Biochemist: The target is a HicB-like antitoxin domain protein from Sphingomonadaceae, and the binder is an antibody Fv.

Target: MTHYIGVVHKDADSSYGIAFPDLPGCFSAGESLAELERNAIEALELFLDGEDVEAFPASDMTDIRAGLPEDDQGAMLMAVPFVRSGGRTVRVNFTVDAATLAAIDAAAKRRKLSRSAFLVSAAHNEMSGAH

Starting design: VH: QVQLQESGPGLVKPSETLSLTCSVSGGSDRKFRWTWIRQPPGKGLEWVGYIINERIKIYNPSLKSRITISVAPSKNHFSLELTSMTAADTAVYYCARLPMRSLDGDNYWGQGTLVTVSS VL: DIVMTQSPVSLPVTPGEPASISCNSSQSFSFLKSKTYLDWYLQKPGQSPKLMIYLTSERAFGVPDRFSGSGSGTDFTLKISRVEAEDVGVYYCMQKSHEFPTFGPGTRVDIK

A model of the two together, with the target as the first chain:
């Protein structure tokens, strides 16, 4: 599991923002650190979808901090996990109660995700300990 | 080919809320910055804000308390609401589909719509 | 809070002559490892802005090779090797290395 280091920004009256030095243009935001982390994980997945992850090597936290501008030296850093999908898609089967499947599909639709994307996102959140 | 078209009132009274819609041909993809930019007459370009994947909203800090950007459930359009309008908000408003990744150079802009704030 | 500045404000040019526009940022983008994400847009009279250069030096699709971009740190340049009548308009630089992009104030290029 690859972790990308995010640089967290917060002004007194603003939302939290995050930028990824190793992923140019990968940004996210949230009203709390917990929301920021969840949105950042999704932003990584959207940015890297269909990409060769080796084209975007992850830097160590020490290297990121050493490279920050003086104004950002006090910034909070966040290690955000990315579950690689660069390998082969594997077909899996589940047995699940029909009412539960309908609930999964409704939740996925509310988030504008496919069933598969929703399930993978939920499993990733559980593995990261975000809950 | 992607086409974007702004629509909304051309005239807004002071203190009222501007509401603009951008229609998007071919639907919206979650891998783009769905963006609003404005240009006061005879002046330069100013970012208003953008939304990614219907959830990640990044607003111009000088306007942020007055901005709401959202995507319609149908994904055929996205919108801008700007509250407490003043004469300083008179501008041409553009919608745009910009790349999510800064290393990409693919973008599309609407034609722009003039919004005048008049008493 | 990244402030972009441009010079000159207005640049009258003779067709066939070179032109050069400067852009400066209030902060360095040194934390980015490979390239500075600095774009150049051209807004022709009565039209929407059009992307000309991205990644400091990459020409957008369909942009003639007489346009070139360069720069690093806080200082960036757009050059036109031989100006043509169709190049008239206002040129804006824009940084997209921060979560909220910012534009420069613009440089008007006109035929003299």
């Amino acid at each position: 599991m690859t972790h990308y280091i995010g640089v967290v920004h917060k002004d007194a009256d603003s939302s939290y923002g995050i930028a990824f030095p190793d992923l140019p243009g990968c940004f996210s935001a949230g009203e709390s650190l917990a929301e920021l982390e969840r949105n950042a994980i999704e932003a990584l997945e959207l940015f890297l979808d269909g990409e060769d992850v080796e084209a975007f090597p992850a830097s160590d936290m020490t290297d990121i901090r050493a490279g920050l501008p003086e104004d950002d030296q006090g910034a909070m850093l966040m290690a955000v996990p990315f579950v690689r999908s660069g390998g082969r898609t594997v077909r899996v089967n589940f047995t699940v109660d029909a009412a539960t499947l309908a609930a999964i599909d409704a939740a996925a639709k509310r988030r504008k995700l496919s069933r598969s994307a929703f399930l993978v996102s939920a499993a990733h959140n559980e593995m990261s300990g975000a809950h | 080919q992607v086409q974007l078209q702004e629509s909304g009132p051309g005239l807004v009274k002071p203190s009222e809320t501007l509401s603009l819609t951008c229609s998007v041909s071919g639907g919206s993809d979650r891998k783009f910055r769905w963006t609003w930019i404005r240009q006061p007459p005879g002046k330069g370009l100013e970012w208003v804000g953008y939304i990614i994947n219907e959830r990640i909203k990044i607003y111009n800090p000088s306007l942020k308390s007055r901005i709401t950007i959202s995507v319609a459930p149908s994904k055929n359009h996205f919108s801008l609401e700007l509250t407490s309008m003043t004469a300083a908000d008179t501008a041409v408003y553009y919608c745009a589909r910009l790349p999510m990744r800064s290393l990409d150079g693919d973008n599309y802009w609407g034609q722009g719509t003039l919004v005048t704030v008049s008493s | 809070d990244i402030v972009m500045t441009q010079s000159p404000v207005s640049l009258p040019v003779t067709p066939g002559e070179p032109a050069s526009i400067s852009c400066n940022s209030s902060q360095s983008f040194s934390f980015l490892k490979s390239k500075t994400y600095l774009d150049w847009y051209l807004q022709k009279p009565g039209q929407s802005p059009k992307l000309m250069i991205y990644l400091t030096s990459e020409r957008a699709f369909g942009v003639p090779d007489r346009f070139s971009g360069s720069g690093s740190g806080t200082d960036f340049t757009l050059k036109i090797s031989r100006v043509e009548a169709e190049d008239v308009g206002v040129y804006y630089c824009m940084q997209k290395s921060h979560e909220f992009p910012t534009f420069g104030p613009g440089t008007r290029v006109d035929i003299k």

How does it sit?

Structural biologist: Every structure and binding outcome here is computed, not measured. Numbering is sequential along each chain. VH covers a target helix: R55 pairs with E42, and M100 lies against A43, L46 and F47. Just beyond, VH K31 and R101 form salt bridges with the target's D49 and E51. VL F31 rests on target loop residues P21, L68 and P69, while VL K33 pairs with D22.

Biochemist: What does VH I58→E + VL S30→T do?

Structural biologist: I58, in CDR-H2, grazes the target's F27, and S30, in CDR-L1, grazes G67 and P69. The variant ranks far lower, with no reliable pose. A charge beside the F27 ring may be costly, though neither mutation is isolated.

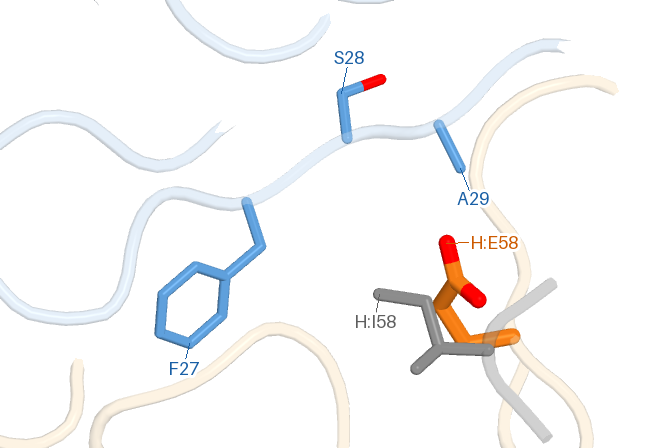
VH I58→E near target F27, S28 and A29, with the old side chain gray, the new one orange and target residues blue. The close-ups each come from a single predicted structure, whose polar contacts are dashed; some don't hold up in repeat predictions, and the text doesn't count them.

Biochemist: And VH I56→N + VH S102→Y?

Structural biologist: I56 sits against the target's S28, and S102, in CDR-H3, makes a backbone-to-backbone hydrogen bond with P24. Predicted affinity decreases. The pose is uncertain, so lost nonpolar packing at 56 or crowding by tyrosine are only guesses.

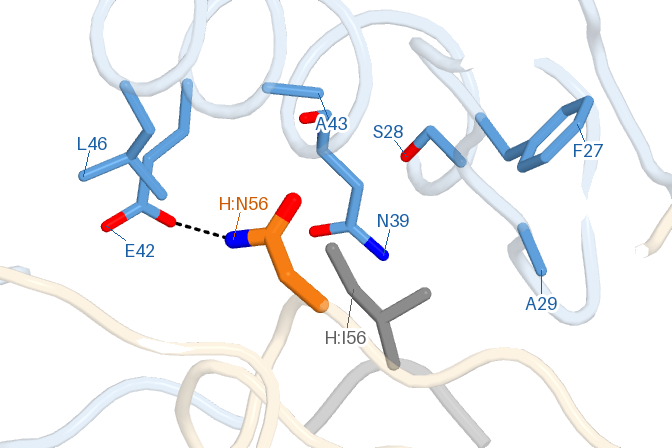
VH I56→N among target S28, N39, E42 and A43.

Biochemist: What about VH R33→A + VL K96→R?

Structural biologist: R33, in CDR-H1, leans on the target's F27, which K96, in CDR-L3, only brushes. This is predicted to bind worse. Alanine probably leaves the ring less covered, but there is no dependable pose to check.

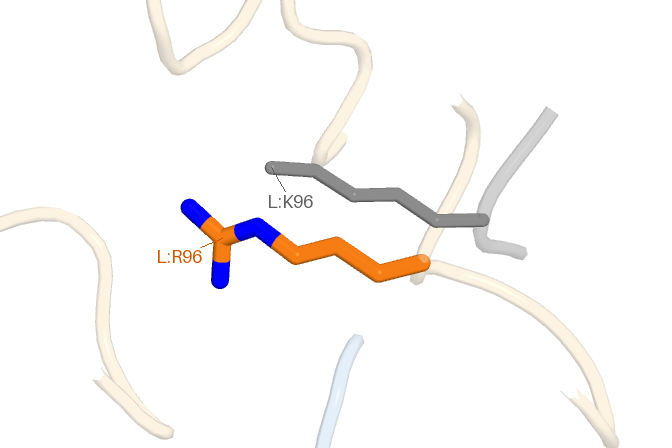
VL K96→R, with no target residue near enough to draw.

Biochemist: Take VL S28→N + VL F31→I.

Structural biologist: S28 skims the target's P69, while F31 covers P21, L68 and P69. The ranking is about the same. N28 still skims P69, and I31 settles against G67, so another hydrophobic side chain can apparently serve here.

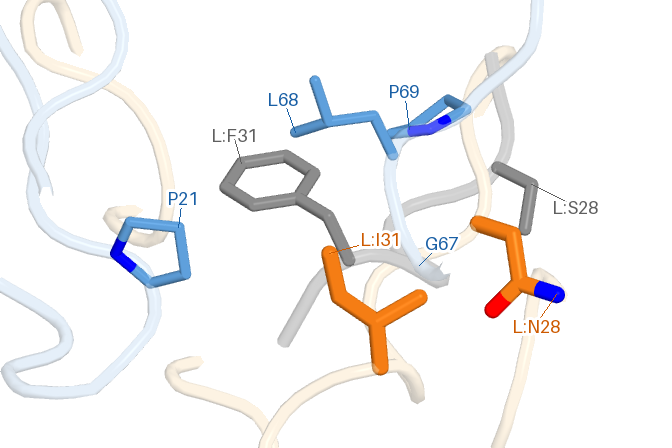
VL F31→I and VL S28→N beside target P21, G67, L68 and P69.

Biochemist: How does VH I56→V + VL S97→D fare?

Structural biologist: I56 touches the target's S28, and S97 lies at the edge of F27. The pair comes out far behind in the prediction, without a trustworthy pose. Carboxylate near that ring is again a suspect, but so is the shorter valine.

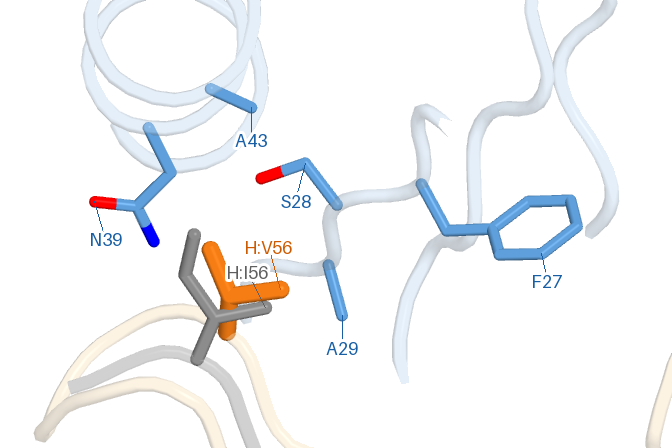
VH I56→V, laid onto the earlier design's pose, near target F27, S28, N39 and A43.

Biochemist: Next, VH N53→S + VL L32→F?

Structural biologist: N53, in CDR-H2, hydrogen-bonds to the target's E42 and touches L46, while L32 just reaches P21. The variant ranks higher and becomes the incumbent. S53 keeps the E42 bond, and F32 packs against the target's D63 and I64. VH I56 gains E42, although VH R30 leaves L46. The larger ring plausibly covers more surface, but the credit belongs to the pair.

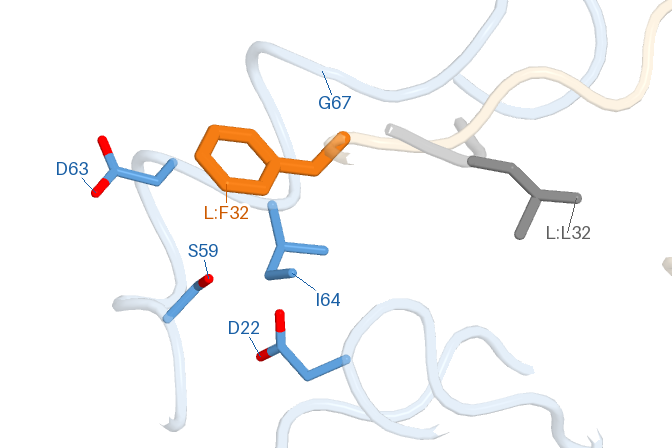
VL L32→F near target D63, I64 and G67, with the old binder laid onto the new pose.

Biochemist: From that incumbent, VH I56→V + VH S102→G?

Structural biologist: I56 now nestles among the target's S28, N39, E42 and A43, and S102 retains its P24 bond. These mutations are expected to hurt. V56 touches E42, A43 and L46 but leaves S28 and N39, and G102 holds no lasting contact. Isoleucine may fit better between strand and helix, and glycine may loosen CDR-H3.

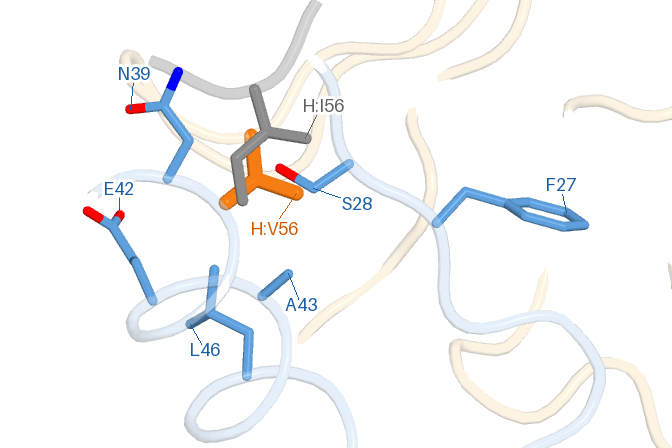
VH I56→V among target S28, N39, E42, A43 and L46.

Biochemist: What happens with VH R33→L + VL E99→Q?

Structural biologist: Both touch the target's F27, and E99, in CDR-L3, also meets G17. Predicted affinity is essentially unchanged. L33 loses steady contact, and Q99 merely brushes H9. Neither original charge seems essential, unless the effects cancel.

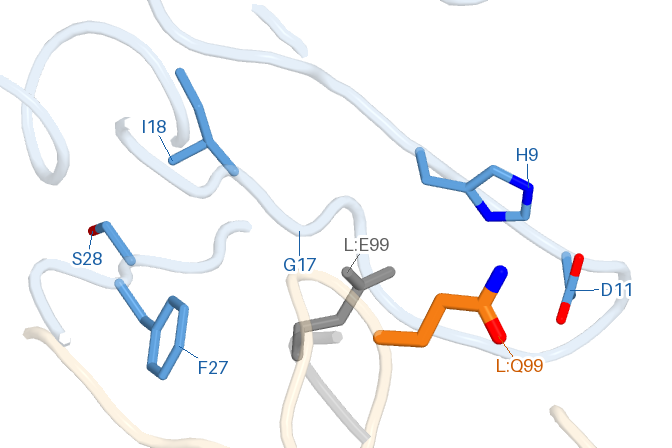
VL E99→Q near target H9, D11, G17 and F27.

Biochemist: And VH K31→R + VL F100→H?

Structural biologist: K31 lies against the target's L46 and pairs with D49, whereas F100 has no steady target contact. This is predicted to bind better and takes over as incumbent. R31 keeps L46 without the salt bridge, and H100 stays off the target. Neighboring VL H98 gains a hydrogen bond to the target's H9, so CDR-L3 may be adjusting, but the mutated residues' own contacts don't explain the gain.

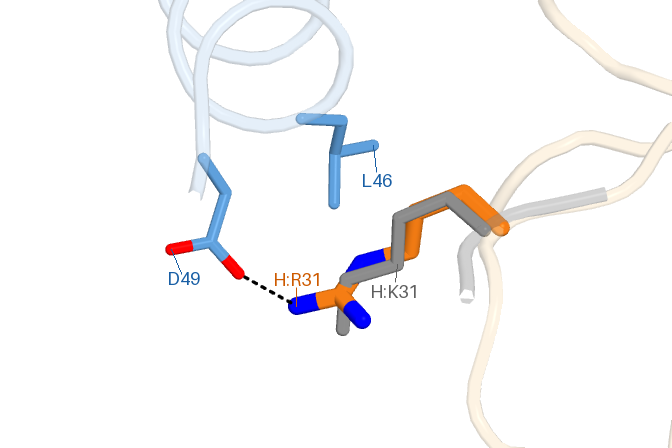
VH K31→R beside target L46 and D49.

Biochemist: How about VH Y50→P + VL F31→Q?

Structural biologist: Y50 lightly touches the target's F27, and F31 rests on P21. Predicted affinity decreases sharply, and no convincing pose emerges. Proline could distort the strand entering CDR-H2, while polar glutamine may suit the P21 patch poorly.

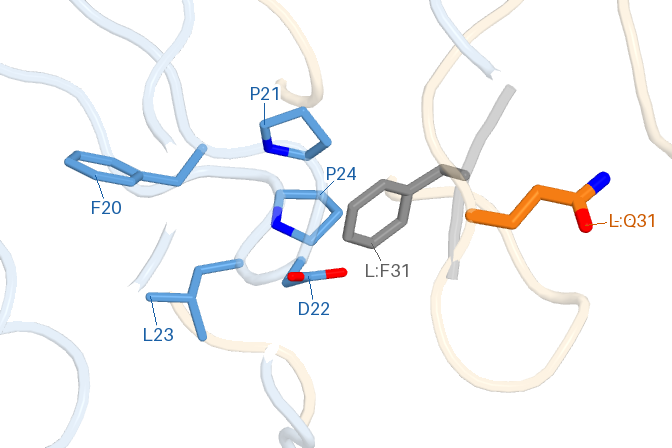
VL F31→Q near target F20, P21, D22 and P24.

Biochemist: Then VH I58→F + VH M100→H?

Structural biologist: I58 by now lies along the target's F27, S28 and A29, and M100 covers L46 and F47. The variant comes out level with the incumbent, which stays. The pose shifts, with F58 keeping the strand contacts and H100 holding only F47. VH I52 picks up L46, perhaps compensating.

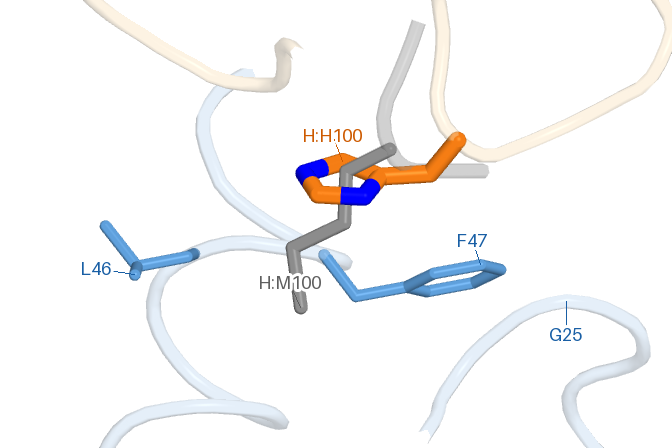
VH M100→H near target G25, L46 and F47, with the old binder laid onto the new pose.

Biochemist: What of VH S102→K + VL E99→M?

Structural biologist: S102 touches and hydrogen-bonds to the target's P24. E99 hydrogen-bonds to H9 and lies across H9, G17 and F27. The pair comes out ahead in the prediction and is the new incumbent. K102 has no persistent contact, while M99 keeps that packing without the hydrogen bond. VL F31 gains G67, and VL F32 gains P21. Since glutamine at 99 brought no gain, methionine's nonpolar character may matter more than removing the charge, though lysine could also contribute.

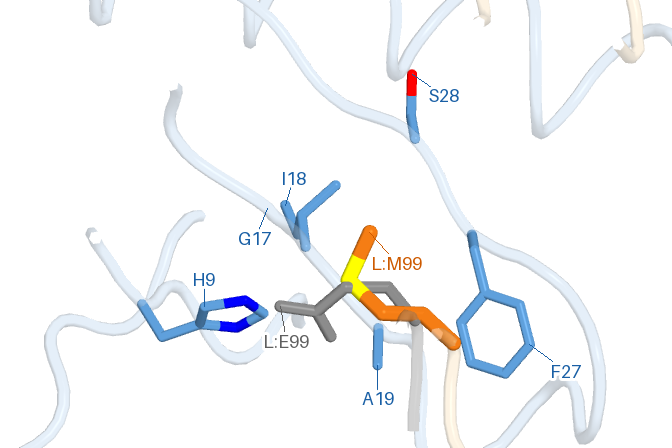
VL E99→M against target H9, G17 and F27.

Biochemist: And VH Y50→L + VL F31→L?

Structural biologist: Y50 still grazes the target's F27, while F31 now spans V7, P21, G67, L68 and P69. This is predicted to bind much worse. L50 makes no stable contact, L31 retains only P21, and VL K33 loses its D22 salt bridge. Leucine may underfill the patch, but isoleucine was tolerated earlier, and both steep losses involving F31 also replace Y50.

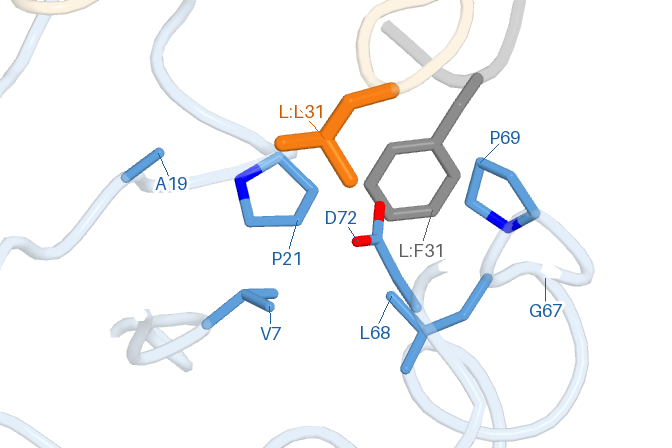
VL F31→L near target V7, P21, G67, L68 and P69.

Biochemist: What comes of VH R33→Y + VH L103→E?

Structural biologist: R33 leans on the target's F27, and L103 just reaches K112. The variant ranks lower. Y33 keeps F27 and adds a hydrogen bond to the G25 backbone, but E103 finds no steady partner. VH M100 loses the target's F47, and VH R101 loses its bond to that residue's backbone, so a disturbed CDR-H3 may outweigh the new bond.

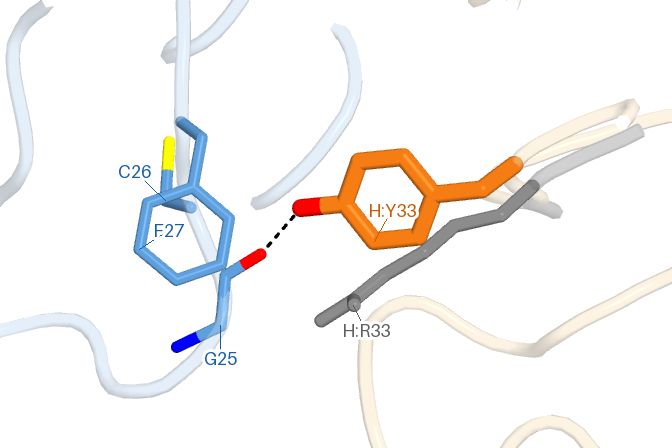
VH R33→Y beside target G25, C26 and F27.

Biochemist: Which design is best overall?

Structural biologist: The one carrying VH K31→R + VH N53→S + VH S102→K + VL L32→F + VL E99→M + VL F100→H. It ranks far higher than the start, with a confidently predicted interface.

Final design: VH: QVQLQESGPGLVKPSETLSLTCSVSGGSDRRFRWTWIRQPPGKGLEWVGYIISERIKIYNPSLKSRITISVAPSKNHFSLELTSMTAADTAVYYCARLPMRKLDGDNYWGQGTLVTVSS VL: DIVMTQSPVSLPVTPGEPASISCNSSQSFSFFKSKTYLDWYLQKPGQSPKLMIYLTSERAFGVPDRFSGSGSGTDFTLKISRVEAEDVGVYYCMQKSHMHPTFGPGTRVDIK

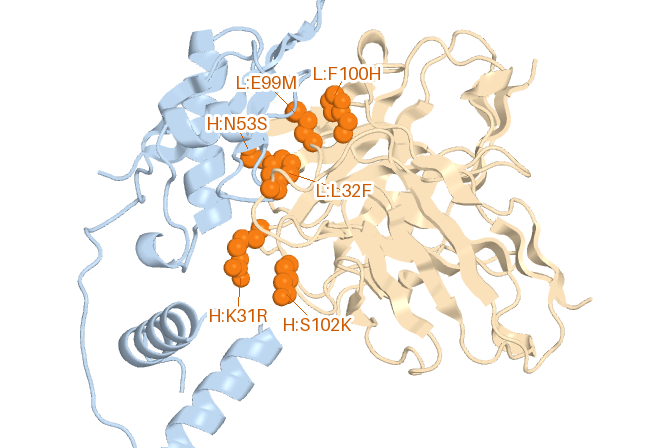
The final complex, with the target pale blue, the binder pale orange and side chains that differ from the start as orange spheres.

Biochemist: So what does this target want?

Structural biologist: The predictions favor hydrophobic packing bordered by positive charge, although paired mutations leave individual credit uncertain. Aromatic VL F31 and F32 cover the target surface around P21, P24 and L68, with VL Y37 also on P24. Nonpolar VL M99 lies over H9, G17 and F27. VH I56 fits between S28 and the helix, and VH M100 meets F47.

Basic residues answer the target's acids: VH R55 pairs with E42, VH R30 with D49, VH R101 with E51, and VL K33 with D22. A small hydrogen-bonding side chain, VH S53, also serves E42.

The predictions disfavor variants that put new acids near the target's F27 or at VH 103, or that replace VH I56 or VH Y50. They also give no reason to chase every polar contact, since the higher-ranking designs give some up.